The target is a PadR family transcriptional regulator from Bacteroidota, possibly a single domain of the full protein.

Target sequence: MKNEFLKNWETQLKKGLLPYFVLRALEGQERYGYELIQHLKDDFNTEVTESTMYPLLTRLQKEELLVSKWIEQPTGIPRKYYYISDHGRANLAEMKKSIDENLTK

The site spans a helical patch and a neighbouring set of strands, and the binder is a 115-residue nanobody.

Starting sequence: QVQLQESGGGLVQAGGSLRLSCAASGSIADVELITWYRQAPGKQREWVATMMDDGGTKYASSVEGRFTLSRDNAKNTVYLQMNSLKPEDTAVYYCNLLYQMKQYWGQGTQVTVSS

Co-folded model of the target and the binder:
């Protein structure tokens, strides 16, 4: 059982790691926003709302770490998919290195 | 929280025109998708038209060339111009906005096209 201090600490830790988790989720394949939310929950034990995810995706796109495209669907209504950019891949590599050097032994 | 209200429906003769409006309670400048659906009695709701945040538009084949989407960000309103109306266009028309990855629906407006 985690006490209140540990719960708060984990919450702050995960918030700081959200950009890393998003880039990791996009490293192998493109995803639309709902898939990203589910992927963070399923693979990184991190629950985020749309109100948290949307500003994060907007910021990462402004930083050119990811791009988005409207992809046609069989229903006729396009879906916005997010893709990690080459710049995003380079930054992800530096983030992995920073984590290895400073946070794990 | 965005609230939507459709208006502009009514009874019109085949070949006529109507303009539907979808008024939003807040800014639509950052809306990702603007979509119109319609539902005729006894049928499933069907897609009619979509405008993307890059300005692109797409239309169902049954309405292409006859219907036109537009928006007025200053009035927070989306329009569907419907020309050359046919009896098969009779339905309740619904406005849908995708904003911050959430969908918002209006209550619908009835369009009836008499033969």
């Amino acid at each position: 059982m985690k006490n209140e201090f540990l719960k708060n600490w984990e919450t702050q830790l995960k918030k700081g790691l959200l950009p890393y988790f998003v880039l990791r989720a996009l490293e192998g394949q493109e995803r639309y926003g709902y898939e990203l939310i589910q992927h963070l929950k399923d693979d990184f034990n991190t629950e985020v709302t749309e109100s948290t995810m949307y500003p994060l995706l907007t910021r990462l796109q402004k930083e050119e770490l990811l791009v988005s495209k409207w992809i046609e669907q069989p229903t006729g209504i396009p879906r916005k998919y997010y893709y990690i950019s080459d710049h995003g891949r380079a930054n992800l590599a530096e983030m992995k290195k920073s984590i290895d050097e400073n946070l794990t032994k | 929280q965005v609230q939507l209200q459709e208006s502009g429906g009514g009874l019109v003769q085949a070949g006529g025109s109507l303009r539907l409006s979808c008024a939003a309670s807040g800014s639509i400048a950052d809306v990702e998708l603007i979509t119109w659906y319609r539902q005729a009695p006894g049928k499933q709701r069907e897609w009619v038209a979509t405008m993307m945040d890059d300005g692109g538009t797409k239309y169902a084949s049954s309405v292409e060339g006859r219907f036109t989407l537009s928006r007025d960000n200053a009035k927070n309103t989306v329009y569907l111009q419907m020309n050359s109306l046919k009896p098969e266009d009779t339905a309740v028309y619904y406005c849908n906005l995708l904003y911050q990855m959430k969908q918002y629906w209006g209550q619908g407006t009835q369009v009836t096209v008499s033969s």

Numbering is sequential along each chain and follows no antibody scheme. The target's helical patch includes Gly33, Tyr34, Ile37, Glu50, Met53, Tyr54 and Leu57. Its strands contribute Trp70, Glu72, Gly76, Ile77, Pro78, Lys80 and Tyr82, with Thr75 in a loop. At the start, the nanobody's CDR3 lies against the helices, while CDR1, CDR2 and part of the framework meet the strands. All structures and binding outcomes here come from a prediction model and have not been measured.

Each mutant is built on, and compared with, the current lead, which is the best design up to that point.

## Mutant 1: D53I

D53I sharply decreases predicted affinity and is dropped. In CDR2 of the starting design, Asp53 rests against the target's Trp70, hydrogen-bonds to it and forms a salt bridge with Lys80. An isoleucine side chain can make neither polar interaction, which probably explains why the mutant has no reliable docked position.

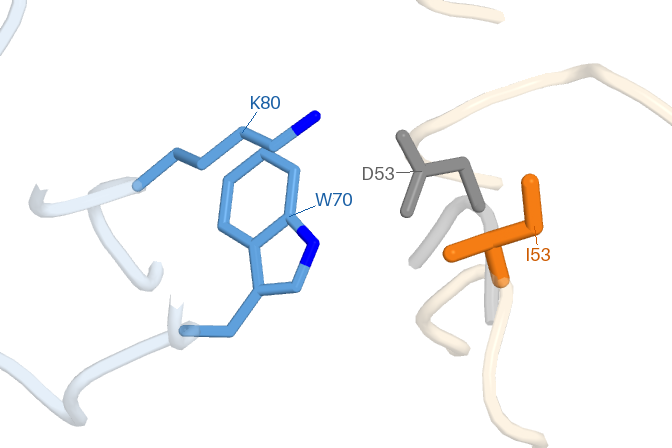
D53I beside target Trp70 and Lys80, with the old side chain gray, the new one orange and target residues blue. Dashes in these pictures mark polar contacts in a single prediction; only those that persist from model to model count as bonds in the text.

## Mutant 2: D53L + K102R

With D53L + K102R, the modelled interaction gets much weaker, and the starting design stays. Leucine removes the carboxylate that pairs with target Lys80, and the binding mode becomes uncertain. Lys102 in CDR3 only grazes target Glu50, and arginine keeps its charge, so position 53 is the likelier cause, although the pair does not separate the two.

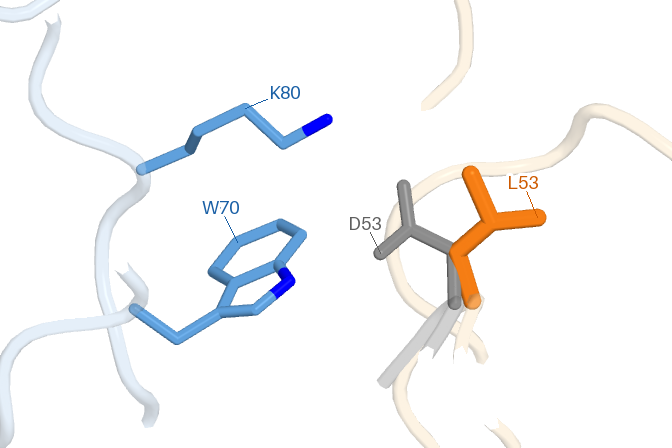
D53L laid onto the earlier design's pose, near target Trp70 and Lys80.

## Mutant 3: D30S + Q100A

Computed binding goes up with D30S + Q100A, which becomes the current lead. Both positions face the target's Tyr54. In CDR1, Asp30 hardly reaches it, whereas Ser30 makes a backbone hydrogen bond to it. In CDR3, Ala100 still packs against the ring as glutamine does. The binder's Lys58 loses its packing against target Glu72 but keeps the salt bridge. The new hydrogen bond may help, but neither mutation can be credited alone.

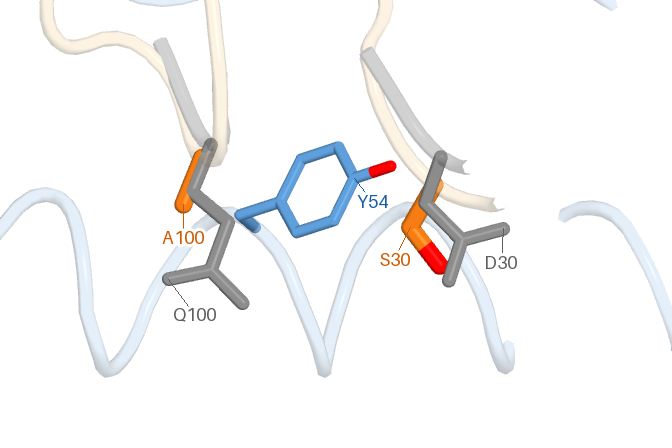
D30S + Q100A around target Tyr54.

## Mutant 4: D53K

D53K is far inferior by the score and is not kept. The nanobody can no longer be placed with confidence. Lysine gives up the aspartate's fit to target Trp70 and Lys80, and presumably turns attraction to Lys80 into repulsion between like charges.

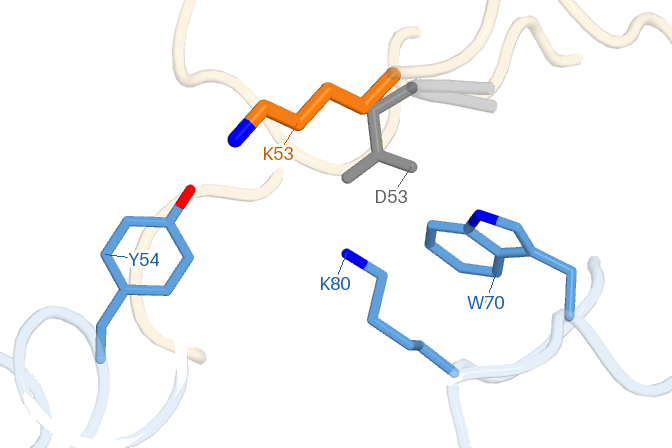
D53K laid onto the earlier design's pose, with target Tyr54, Trp70 and Lys80.

## Mutant 5: L33V + A100G

Predicted affinity falls steeply with L33V + A100G, so both are discarded. In the current lead, Leu33 of CDR1 leans on target Trp70, and Ala100 on target Tyr54. Valine shortens one side chain, while glycine removes the other and may loosen CDR3. The mutant yields no dependable complex, and either mutation could be responsible.

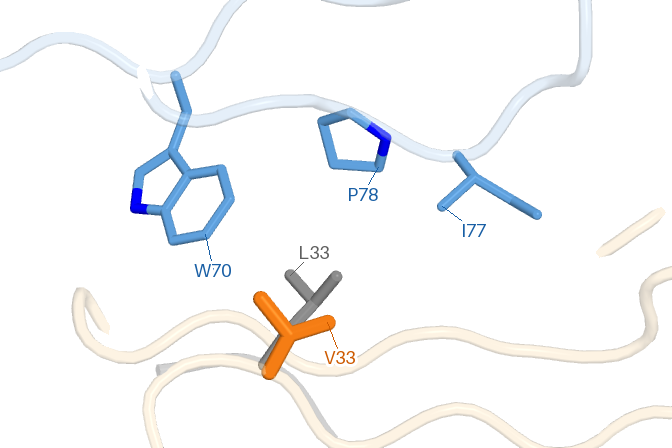
L33V near target Trp70, Ile77 and Pro78.

## Mutant 6: A100V

A100V weakens the modelled interaction, and alanine stays. Alanine's methyl group sits against target Tyr54, but with valine the docking is too uncertain to show new contacts. Valine branches right beside the backbone, so its shape may suit this part of CDR3 poorly.

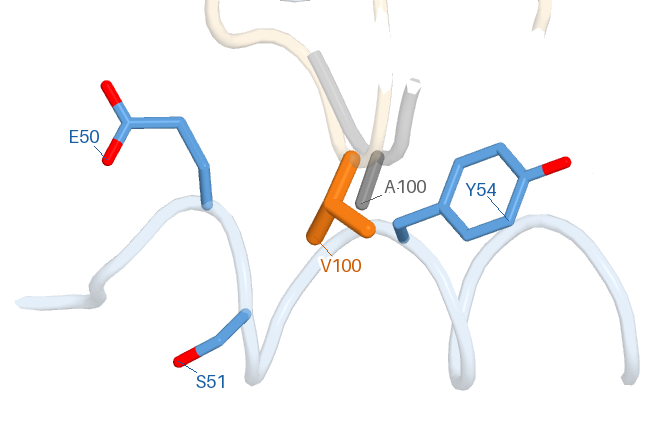
A100V beside target Glu50, Ser51 and Tyr54.

## Mutant 7: T50Y

T50Y greatly increases predicted affinity and joins the current lead. Thr50 in CDR2 touches only the target's Pro78. Tyrosine covers Ile77 as well and hydrogen-bonds to the Gly76 backbone. In CDR1, Glu32 gains a salt bridge with target Lys80, and Leu33 now reaches Pro78. The broad ring seems to suit this nonpolar stretch and may settle the neighbouring loop against the strands.

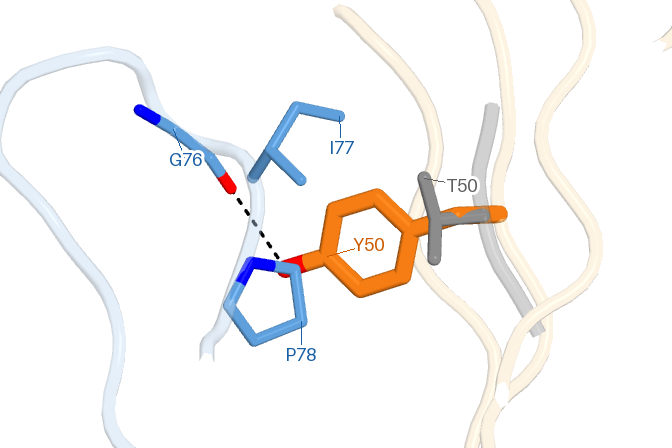
T50Y with target Gly76, Ile77 and Pro78.

## Mutant 8: D54N + A100F

D54N + A100F is superior by the score, and both mutations are carried forward. Position 54 in CDR2 merely brushes target Trp70 before and after. Where Ala100 meets only target Tyr54, Phe100 also lies against Gly33, Glu50, Met53 and Leu57. The binder's Met101 leaves target Met53 and Tyr54 and picks up Tyr34, while Ser30 and Glu32 gain packing against target Tyr54 and Lys80, respectively. Filling the helical patch with a nonpolar ring is the plausible explanation, though this mutant does not isolate it.

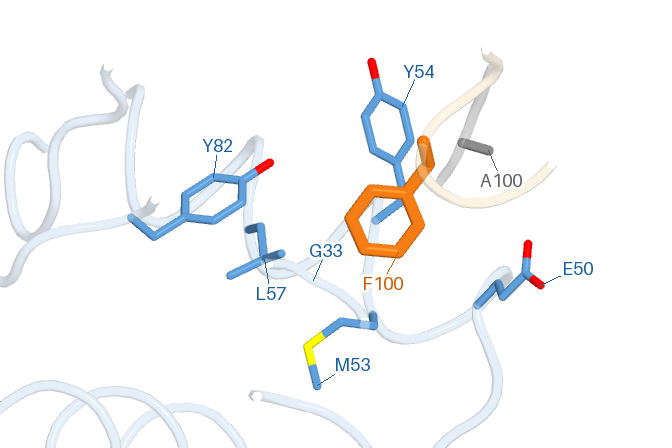
A100F among target Gly33, Glu50, Met53, Tyr54, Leu57 and Tyr82.

## Mutant 9: L33F + D53G

Computed binding goes down sharply with L33F + D53G, leaving the current lead unchanged. No well-defined complex emerges. Glycine removes the side chain that holds target Trp70 and Lys80, and phenylalanine may crowd the space Leu33 occupies against Trp70 and Pro78. Earlier mutants suggest that losing Asp53 would be enough.

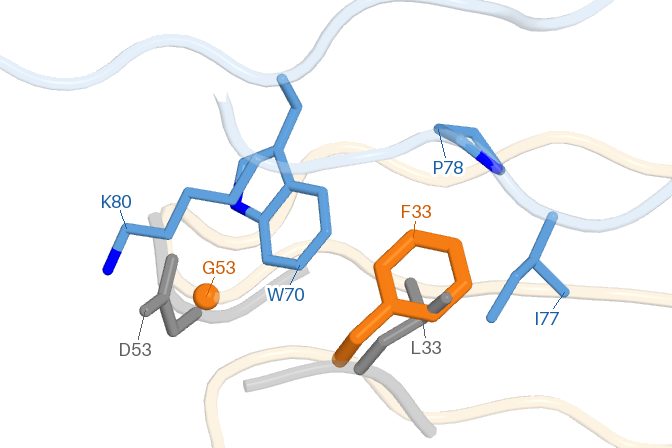
L33F + D53G near target Trp70, Ile77, Pro78 and Lys80.

## Mutant 10: M101N

M101N decreases predicted affinity and is set aside. Met101 in CDR3 stretches across the target's Gly33, Tyr34, Ile37 and Glu50, of which asparagine retains Tyr34 and Glu50. The binder's Glu32 also stops packing against target Lys80. A short polar amide probably covers this surface less well than a long, flexible, nonpolar chain.

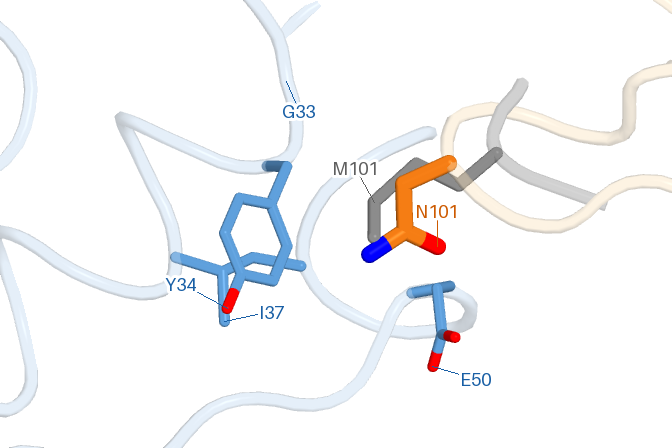
M101N with target Gly33, Tyr34, Ile37 and Glu50.

## Mutant 11: D53N + F100L

The modelled interaction gets far weaker with D53N + F100L, and neither is kept. Asn53, similar to aspartate in shape but neutral, loses the salt bridge to target Lys80 and the hydrogen bond to Trp70. The binder's Glu32 lets go of Lys80 too. Leu100 touches target Ser51 and Tyr54 but misses the rest of phenylalanine's patch. Both halves of the interface suffer, so the cost cannot be assigned to one mutation.

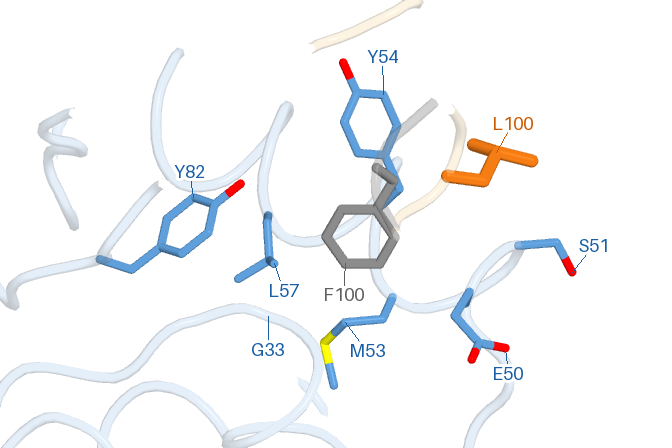
F100L among target Gly33, Glu50, Ser51, Met53, Tyr54 and Leu57.

## Mutant 12: Y50T + F100E

Y50T + F100E is much inferior by the score and is discarded. Threonine keeps target Pro78 but gives up Ile77, which the framework's Tyr37 touches instead, and the salt bridge from Glu32 to target Lys80 disappears. Glu100 contacts only target Tyr54, and its charge may be unwelcome near Glu50. The binder's Met101 returns to target Met53 and Tyr54, evidently without making up the loss.

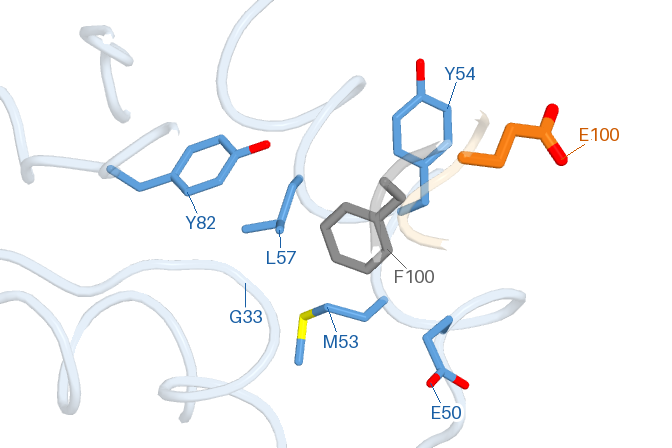
F100E with target Gly33, Glu50, Met53, Tyr54 and Leu57.

## Mutant 13: Y50N + N54I

With Y50N + N54I, computed binding goes down and the current lead holds. Asn50 touches target Pro78 and hydrogen-bonds to the Gly76 backbone, but lacks tyrosine's contact with Ile77. Ile54 adds a backbone hydrogen bond to target Trp70, and framework Trp47 adds one to the backbone of target Thr75. New hydrogen bonds therefore do not guarantee a gain, and the lost ring packing may matter more.

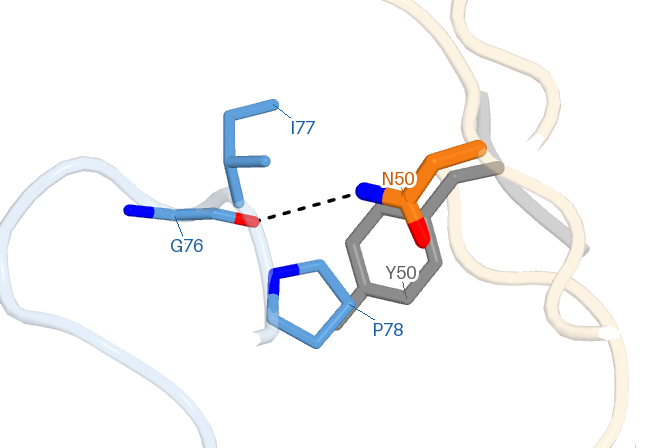
Y50N beside target Gly76, Ile77 and Pro78.

## Mutant 14: F100Y

Predicted affinity decreases with F100Y, so phenylalanine stays. Tyrosine differs by just a hydroxyl, yet it keeps only target Tyr54 from the helical patch. The binder's Met101 shifts from target Tyr34 back to Met53 and Tyr54, and Ser30 loses its packing against Tyr54. The hydroxyl may be too bulky or too polar for the spot where phenylalanine sits.

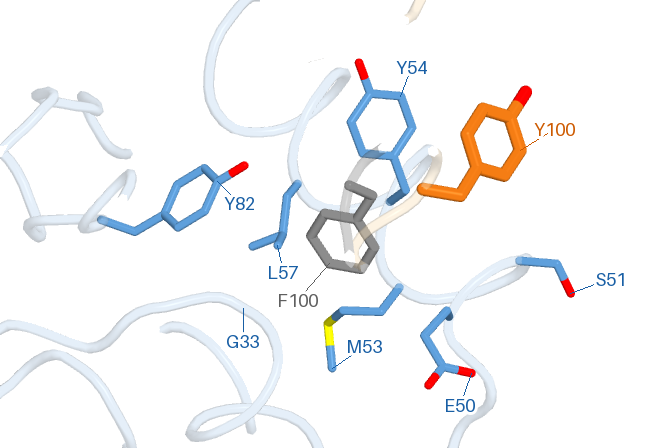
F100Y among target Gly33, Glu50, Ser51, Met53, Tyr54 and Leu57.

## Mutant 15: S30V + D53Q

S30V + D53Q makes the modelled interaction much weaker and is dropped. Val30 only skims target Tyr54, where serine sits closely. Gln53, longer than aspartate and uncharged, makes glancing contact with target Tyr54 and Lys80 in place of the salt bridge and the hold on Trp70. Framework Trp47 gains a hydrogen bond to the target's Thr75 backbone, apparently too little to compensate.

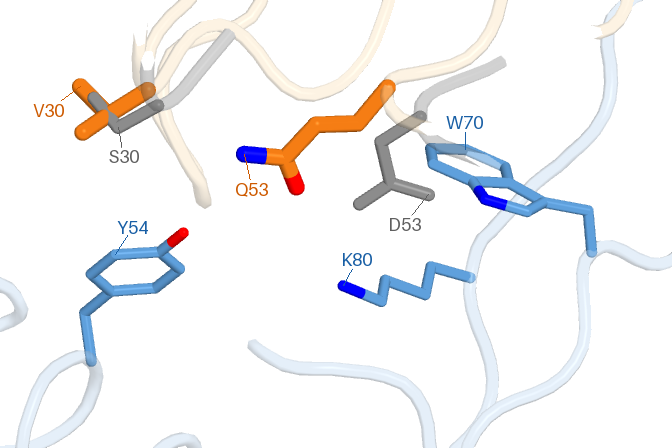
S30V + D53Q near target Tyr54, Trp70 and Lys80.

## Mutant 16: T35A + M52W

Computed binding drops a long way with T35A + M52W, and neither is retained. Ala35 in CDR1 loses threonine's marginal contact with target Ile77. Trp52 in CDR2 keeps methionine's contacts with target Trp70 and Pro78 and adds Glu72. However, the binder's Ser30, Glu32 and Trp47 lose packing against target Tyr54, Lys80 and Ile77, respectively. The larger ring may shift the whole nanobody, though T35A could also contribute.

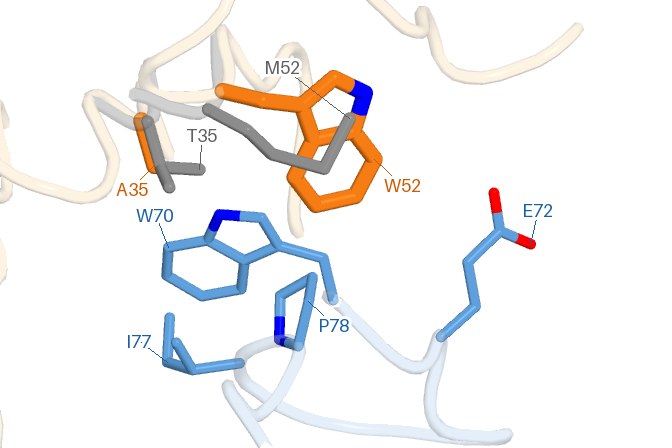
T35A + M52W with target Trp70, Glu72, Ile77 and Pro78.

## Mutant 17: L33I

L33I is far inferior by the score, and leucine stays. Both isomers lie against target Trp70 and Pro78. The binder's Asp53 loses packing against Trp70, and Glu32 against target Lys80, yet Glu32 gains a hydrogen bond to target Tyr82 and Phe100 reaches target Ile37. Branching near the backbone may disturb neighbouring residues, but the contacts do not explain so large a drop.

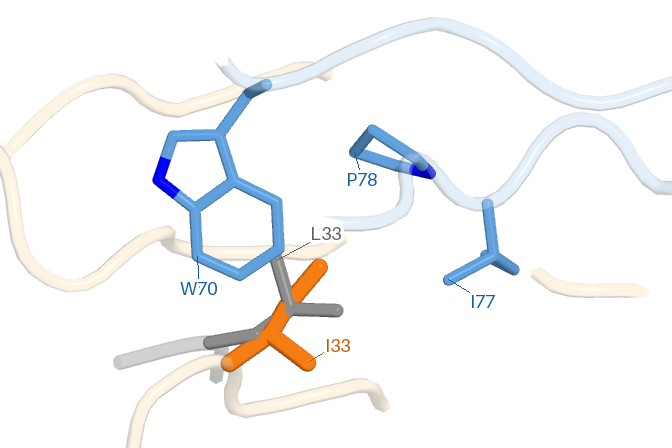
L33I beside target Trp70, Ile77 and Pro78.

## The resulting design

The best design is mutant 8, which carries D30S + T50Y + D54N + Q100F relative to the start. Its predicted affinity is much higher than the starting design's, and its interface is modelled with confidence.

Final sequence: QVQLQESGGGLVQAGGSLRLSCAASGSIASVELITWYRQAPGKQREWVAYMMDNGGTKYASSVEGRFTLSRDNAKNTVYLQMNSLKPEDTAVYYCNLLYFMKQYWGQGTQVTVSS

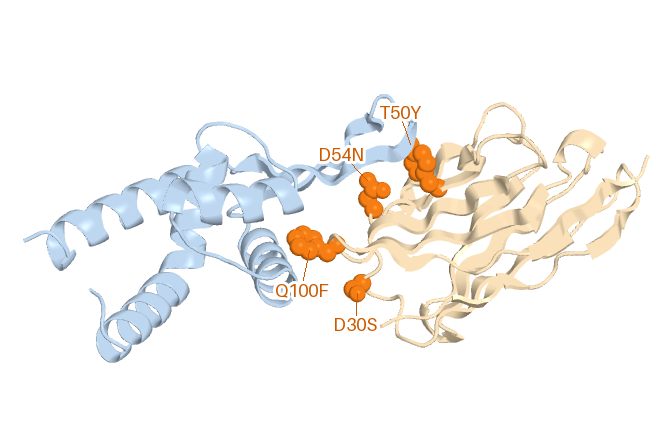
The final complex, with the target pale blue, the binder pale orange and side chains that differ from the start as orange spheres.

On the target's strands, the predictions favor aspartate at binder position 53 to engage Trp70 and Lys80, supported by a salt bridge from Glu32. Every mutant that replaces Asp53 fares far worse, whether the replacement is nonpolar, neutral polar or positive. They also favor a tyrosine ring at 50 over target Ile77 and Pro78, with Leu33 and Met52 against target Trp70 and Pro78. Even isoleucine is best avoided at 33, and extra bulk at 52 is suspect, although it appears only in a paired mutation.

On the helices, the predictions favor phenylalanine at binder position 100 and a long nonpolar methionine at 101, with a small serine at 30 beside target Tyr54 on less direct evidence. The things to avoid here are a short polar residue at 101 and a branched aliphatic, charged or hydroxyl-bearing side chain at 100.